# Reading a minibinder interface through its substitutions

The target was a predicted transcriptional regulator of pyridoxine metabolism from Bacillales, possibly one domain of it: MEIIPKLDDRLNEPLYLQLYAYFKREIELAGLPEQTRLPSIRYLADQLALSKTTVQMAYQQLLAEGYLESRPRSGYFVAKWITRS

The starting design was a 69-residue minibinder: MDEELAREFLELAGDNSYLGILFQLFLEYAAGKGDDADDFRDFLRDFERHADRRQREAVEVFRRLLRAA

The predicted pose of the binder on its target:
């Protein structure tokens, strides 16, 4: 699994929306297959040099839209296509 | 937590889902379960660059919530 978003804080779009759009596109295009485990918020924030809040905002929106599932103590996973809304 | 500031923030946020999520993350922070205030400040700096007037007002109230927490 490769997570290489091209984020640019000079674009006319906030970073959390850019990150959200990256994951949404990767999930819809099956670059991130269903049930794939995403990195922890802390790890991804560290790797991308983003605040944890930025990553949390993106993940929470993906959860709200049915792209991700949260599993306690296990993290975030790409949802099955049936649970997507 | 300053309840009056929280009410003011939620009124400014209205139906905005992102500001609603931000407030939930703040509640976790205020309860000692979340990130530090610098993570919120960094996010707000980026968010504010693309915010309208009402959203900028919400950001200012949120900054006051952070200081009071």
């Amino acid at each position: 699994m490769e997570i290489i978003p091209k984020l640019d804080d000079r674009l006319n779009e906030p970073l959390y929306l850019q990150l959200y759009a990256y994951f949404k596109r990767e999930i819809e295009l099956a670059g991130l297959p269903e049930q794939t485990r995403l990195p922890s918020i802390r790890y991804l924030a560290d790797q991308l040099a983003l605040s944890k809040t930025t990553v949390q905002m993106a993940y929470q929106q993906l959860l709200a839209e049915g792209y991700l599932e949260s599993r306690p103590r296990s993290g975030y996973f790409v949802a099955k296509w049936i649970t997507r809304s | 937590m300053d309840e009056e500031l929280a009410r003011e923030f939620l009124e400014l946020a209205g139906d905005n889902s992102y500001l609603g999520i931000l407030f939930q993350l703040f509640l976790e922070y205020a309860a000692g379960k979340g990130d530090d205030a610098d993570d919120f400040r960094d996010f707000l700096r980026d968010f504010e660059r693309h915010a309208d007037r009402r959203q900028r007002e919400a950001v200012e109230v949120f900054r006051r919530l952070l200081r009071a927490a």

The target's site included a loop from D9 to P14, the helical residues L15 and Y16, a loop around S51, and a helix running from K52 through A64. The binder covered it with its second and third helices and the loop between them.

All structures and outcomes here were computed, with each interface judged from a prediction and nothing measured. Each variant was compared with the parent sequence, the best design up to that point. Substitutions always refer to the binder.

## 1. D35F + F40A + D46E

If D35F + F40A + D46E were made, the binder was predicted to bind far worse. In the parent, D35 lay against target K52, F40 against target T53, and D46 against target P14 and L15, hydrogen-bonding to the L15 backbone. The variant had no reliable pose, so the damage could not be traced to any one change.

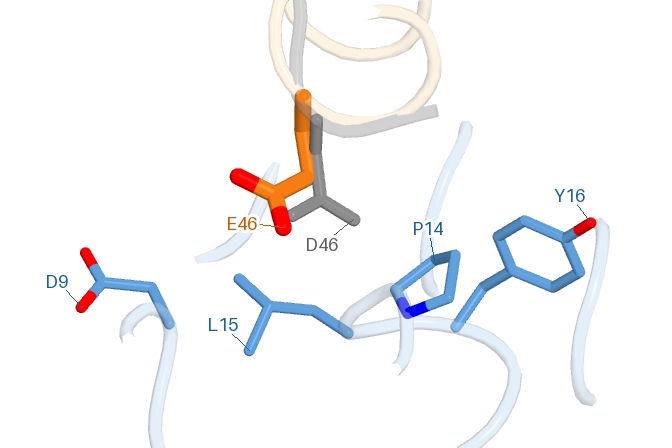
D46E near target D9, P14, L15 and Y16, with the old side chain gray, the new one orange and the target's residues blue. Each close-up shows one of several predicted models, with close polar atoms joined by dashes; the discussion ignores those that don't recur across predictions.

## 2. I21N + D35S + D39W

As for I21N + D35S + D39W, predicted binding ended up much weaker, with no dependable placement. Binder I21 had covered target M57 and Q60, while D35 and D39 both met target K52, D39 through a salt bridge and a backbone-directed hydrogen bond. Making a greasy contact polar while removing two acids beside a lysine plausibly cost both packing and charge pairing.

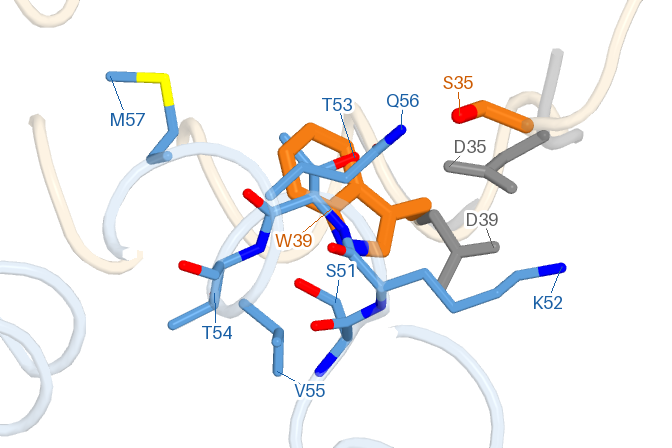
D39W and D35S laid onto the parent's pose, beside target S51 through M57.

## 3. D42R

Where D42R was made, predicted affinity climbed. The short aspartate had only grazed target S51, whereas arginine lay against it, probably helped by its longer reach. Binder D39 also gained hydrogen bonds to target T53 while losing its salt bridge to K52, so the benefit may have been partly indirect. D42R entered the parent sequence.

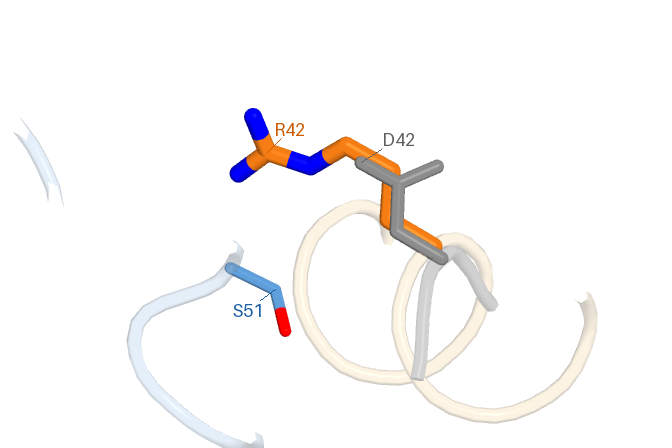
D42R beside target S51.

## 4. L22F

If L22F was made, the binder was expected to bind far worse. Leucine had rested against target M57, and with phenylalanine the complex could no longer be modelled with confidence. Both are hydrophobic, which suggests the trouble was size or shape: a rigid ring may not fit where leucine did.

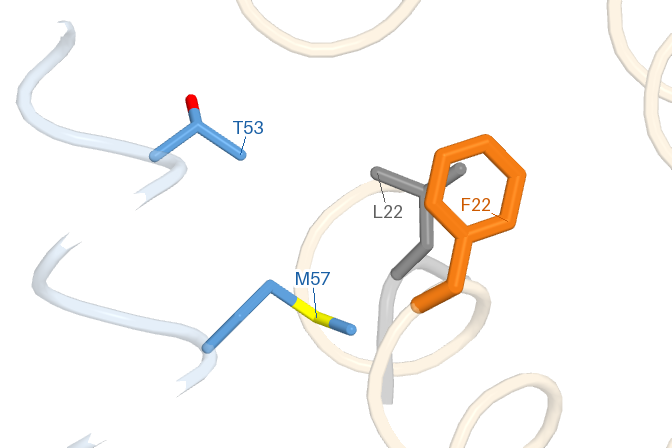
L22F near target T53 and M57.

## 5. L25I + F47Y

As for L25I + F47Y, the binder ended up with stronger predicted binding. Binder position 25 still touched target Q56, and position 47 still touched target Y16. Isoleucine shifts a branch toward the backbone and tyrosine adds a hydroxyl, but the unchanged contacts did not explain the gain. Both substitutions were carried forward.

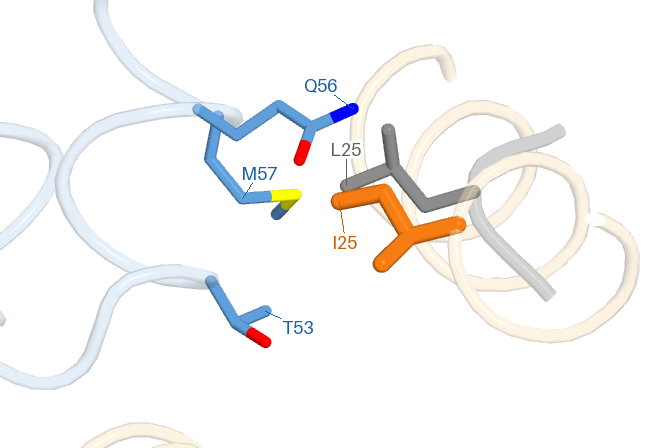
L25I near target T53, Q56 and M57.

## 6. D39Q + H50W

Where D39Q + H50W were made, computed affinity fell sharply and the pose became uncertain. Binder D39 had been hydrogen-bonding to target K52 and T53. Binder H50 had lain along target N12, E13 and P14, bonding to the backbone of L11 and E13. Glutamine lacks aspartate's charge and tryptophan is much bulkier than histidine, so either could have upset a close polar fit.

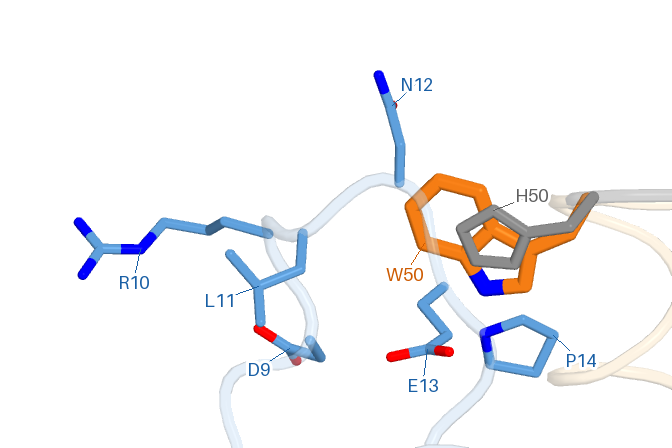
H50W beside the target loop from D9 to P14.

## 7. D39S + F43P

If D39S + F43P were made, the binder was predicted to bind much more weakly, without a trustworthy pose. Binder F43 had sat centrally among target Y16, T53, T54 and M57. Proline removes that ring and tends to disrupt a helix, while serine shortens and neutralizes the side chain beside target S51 and K52. Their separate costs could not be distinguished.

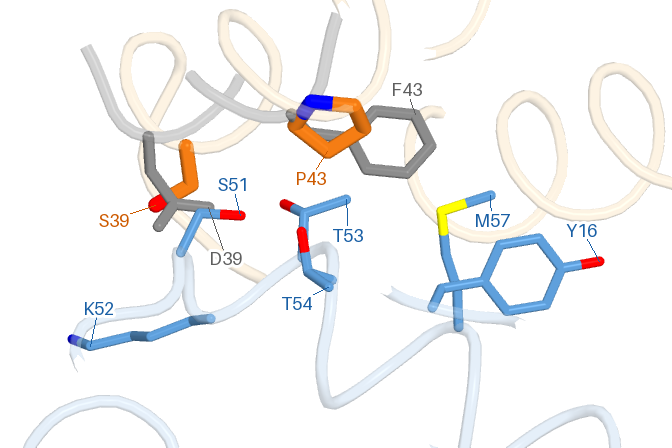
F43P and D39S near target Y16, S51 through T54, and M57.

## 8. Y18R + F43A + D46E

As for Y18R + F43A + D46E, modelled binding ended up far worse. Binder R18 kept tyrosine's contacts with target Y16 and L17 but lost M57 and Q61, and A43 touched only target T53. Binder E46 left target P14 and L15 to hydrogen-bond with S51 and T54, while binder R49 lost its bond to the backbone of target D9.

The new hydrogen bonds, along with added packing from binder I25 and F40, apparently could not make up for these losses.

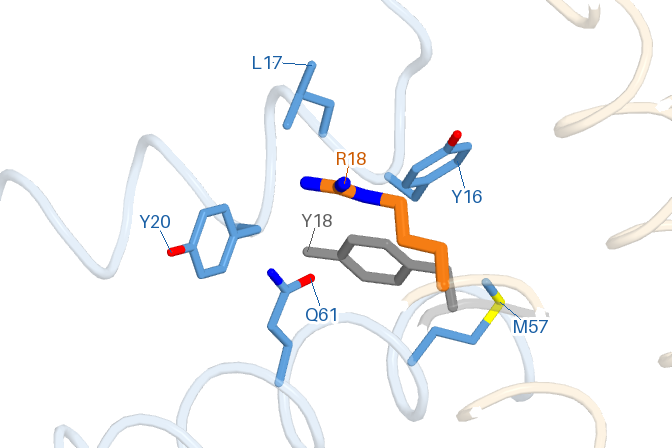
Y18R near target Y16, L17, Y20, M57 and Q61.

## 9. L22M + D46Y + Y47F

Where L22M + D46Y + Y47F were made, predicted affinity dropped steeply, and no convincing pose emerged. Binder L22 had only brushed target T53 and M57, and Y47F restored the original ring beside target Y16. D46Y was the most drastic chemical change, putting a large aromatic where a small acid had bonded to the backbone of target L15. That made it a suspect, though it was not tested alone.

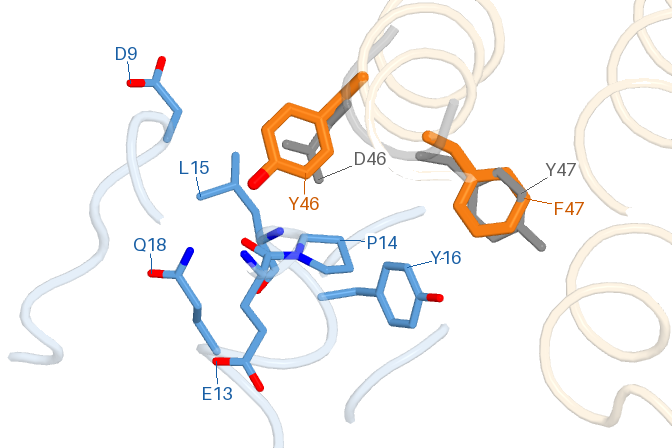
D46Y and Y47F laid onto the parent's pose, near target D9, E13 through Y16, and Q18.

## 10. F40I

If F40I was made, the binder was predicted to bind better. Phenylalanine had made only glancing contact with target T53, but with isoleucine the backbone at position 40 hydrogen-bonded to it. Binder D35 also packed against T53 and bonded to its side chain and backbone, taking over from D39. The smaller hydrophobic residue may have let this region settle more snugly. F40I joined the parent sequence.

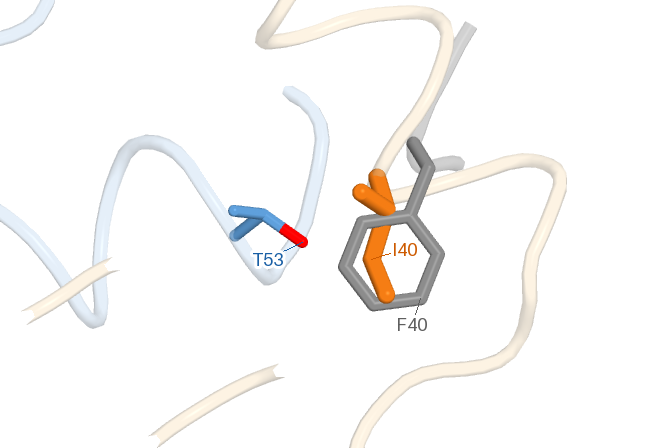
F40I beside target T53.

## 11. D39E + I40A + R42Y

As for D39E + I40A + R42Y, the binder ended up with far weaker predicted binding and no well-defined pose. In this parent, D39 again formed a salt bridge with target K52, I40 bonded through its backbone to target T53, and R42 touched target S51 and bonded to the backbone of A49. Glutamate kept the charge but altered the reach, and the other two changes may have further loosened this cluster.

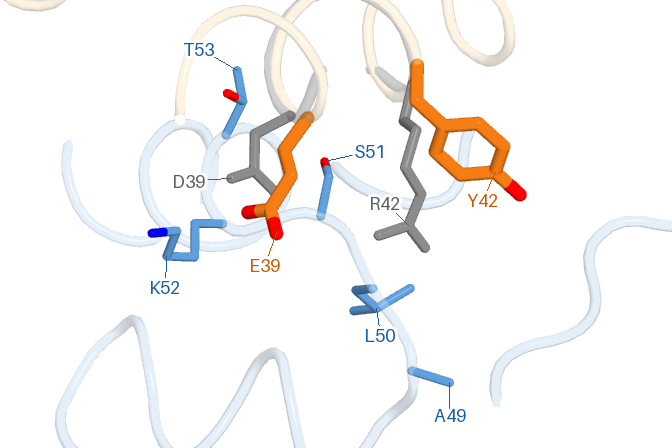
D39E and R42Y laid onto the parent's pose, beside target A49 through T53.

## 12. S17L + Y29L

Where S17L + Y29L were made, predicted affinity slipped. Binder S17 had hydrogen-bonded to target Q61, but leucine found no lasting contact here, and binder Y18 bonded to Q61 instead. Binder D35 also lost its packing against target T53. Position 29 had no steady contact before or after, so any effect from it was probably indirect. Neither substitution was kept.

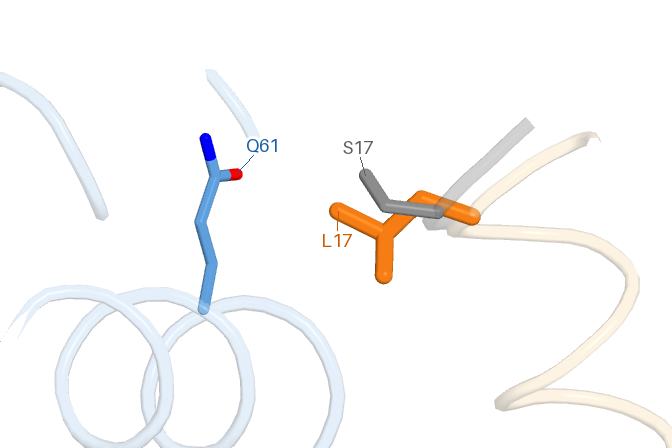
S17L near target Q61.

## 13. D39E + D46I

If D39E + D46I were made, the binder was expected to bind much worse, and its placement was unreliable. Isoleucine has no side-chain group able to replace aspartate's hydrogen bond to the backbone of target L15. Glutamate, one carbon longer than aspartate, may have overshot the close fit at target S51 and K52. Either could have been responsible.

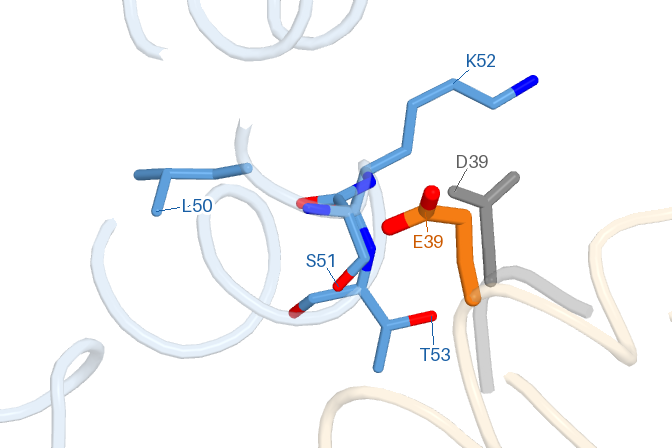
D39E laid onto the parent's pose, beside target L50 through T53.

## 14. S17L + Y18A + D36E

As for S17L + Y18A + D36E, predicted binding ended up stronger. Binder L17 traded serine's hydrogen bond for packing against target Q61 and A64. Binder A18 kept target Y16 but gave up tyrosine's contacts with target L17, M57 and Q61, while position 36 stayed without a steady contact.

Leucine had found no such seat in variant 12, so removing the neighboring tyrosine may have made room, although the other substitutions differed too. All three were carried forward.

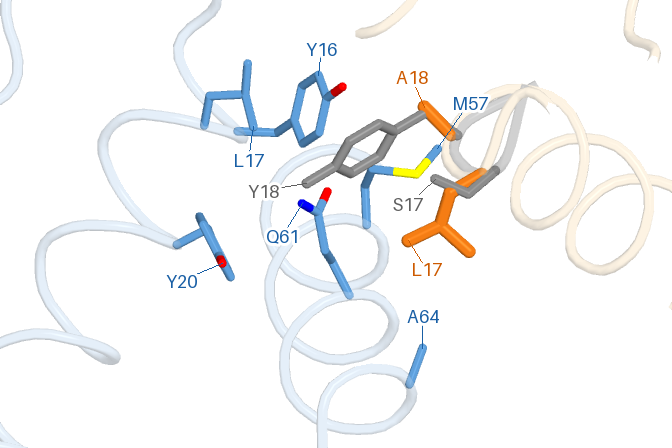
Y18A and S17L near target Y16, L17, Y20, M57, Q61 and A64.

## 15. L17F + A18K + L22W

Where L17F + A18K + L22W were made, computed affinity plunged and no credible pose remained. All three enlarged the binder's second helix: position 17 against target Q61 and A64, position 18 against target Y16, and position 22 at the edge of target M57. Crowding was a reasonable guess, particularly as a smaller ring at position 22 had already fared badly alone.

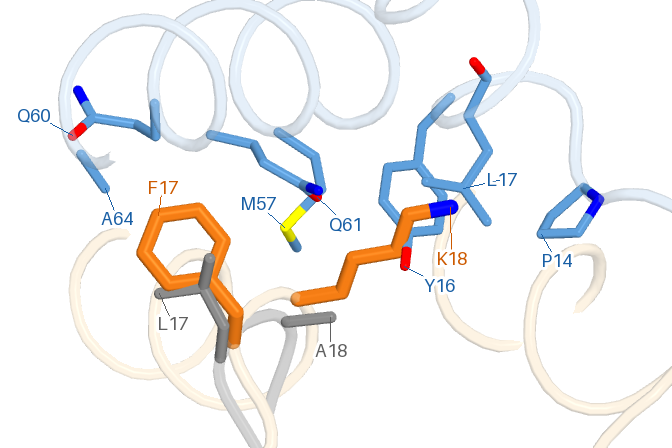
L17F and A18K laid onto the parent's pose, near target P14, Y16, L17, M57, Q60, Q61 and A64.

## 16. F43S

If F43S was made, the binder was predicted to bind far worse. Serine still touched target T53 and hydrogen-bonded to T54, but the ring's packing against Y16, T54 and M57 was gone. This single change suggested that the pocket needs hydrophobic bulk more than a hydrogen bond, consistent with the variants carrying alanine or proline here.

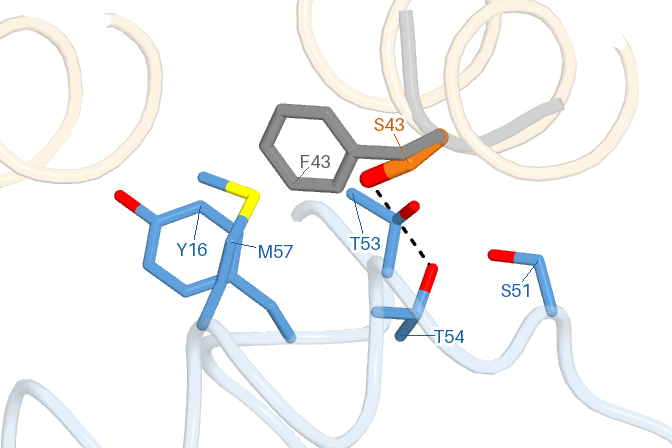
F43S near target Y16, S51, T53, T54 and M57.

## 17. I25S + D39E + I40E

As for I25S + D39E + I40E, modelled binding ended up much weaker, with the pose in doubt. Serine removed the hydrophobic side chain that had covered target Q56 and M57. Glutamates lengthened the acid at target K52 and added a second one beside target T53. Lost packing and crowded negative charges could both have contributed.

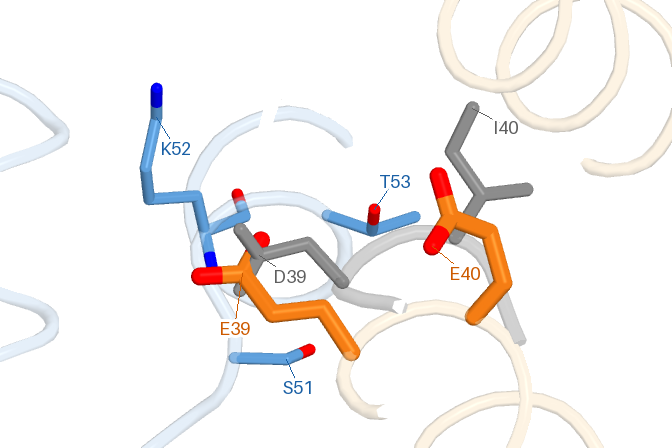
D39E and I40E near target S51, K52 and T53.

## The resulting design

Variant 14 was the best overall, with a confidently modelled interface and far better predicted binding than the start. It carried S17L + Y18A + L25I + D36E + F40I + D42R + F47Y.

Its sequence was: MDEELAREFLELAGDNLALGILFQIFLEYAAGKGDEADDIRRFLRDYERHADRRQREAVEVFRRLLRAA

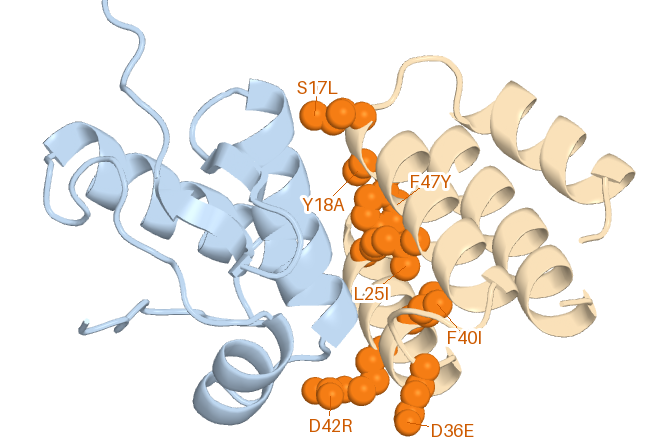
The whole final complex, with the target pale blue, the binder pale orange and side chains that differ from the start as orange spheres.

## What this target wants from a binder

The predictions favored a large hydrophobic ring at binder F43, between target Y16, T53, T54 and M57. Around it, the best design placed aliphatic L17, I21 and I25 along the target helix from Q56 to A64, with small A18 and aromatic Y47 against target Y16.

Near target S51, K52 and T53, the models favored isoleucine over phenylalanine at binder position 40 and arginine over aspartate at 42, alongside the short acids D35 and D39. Binder D46, R49 and H50 held the target stretch from D9 to L15. Every variant that replaced D39 or D46, even with glutamate, was predicted to bind far worse, though each also carried other changes.

The clearest things to avoid were a small residue at binder position 43 and an aromatic ring at 22. More broadly, the predictions favored preserving the central packing and the short aspartates while adjusting side-chain size around them.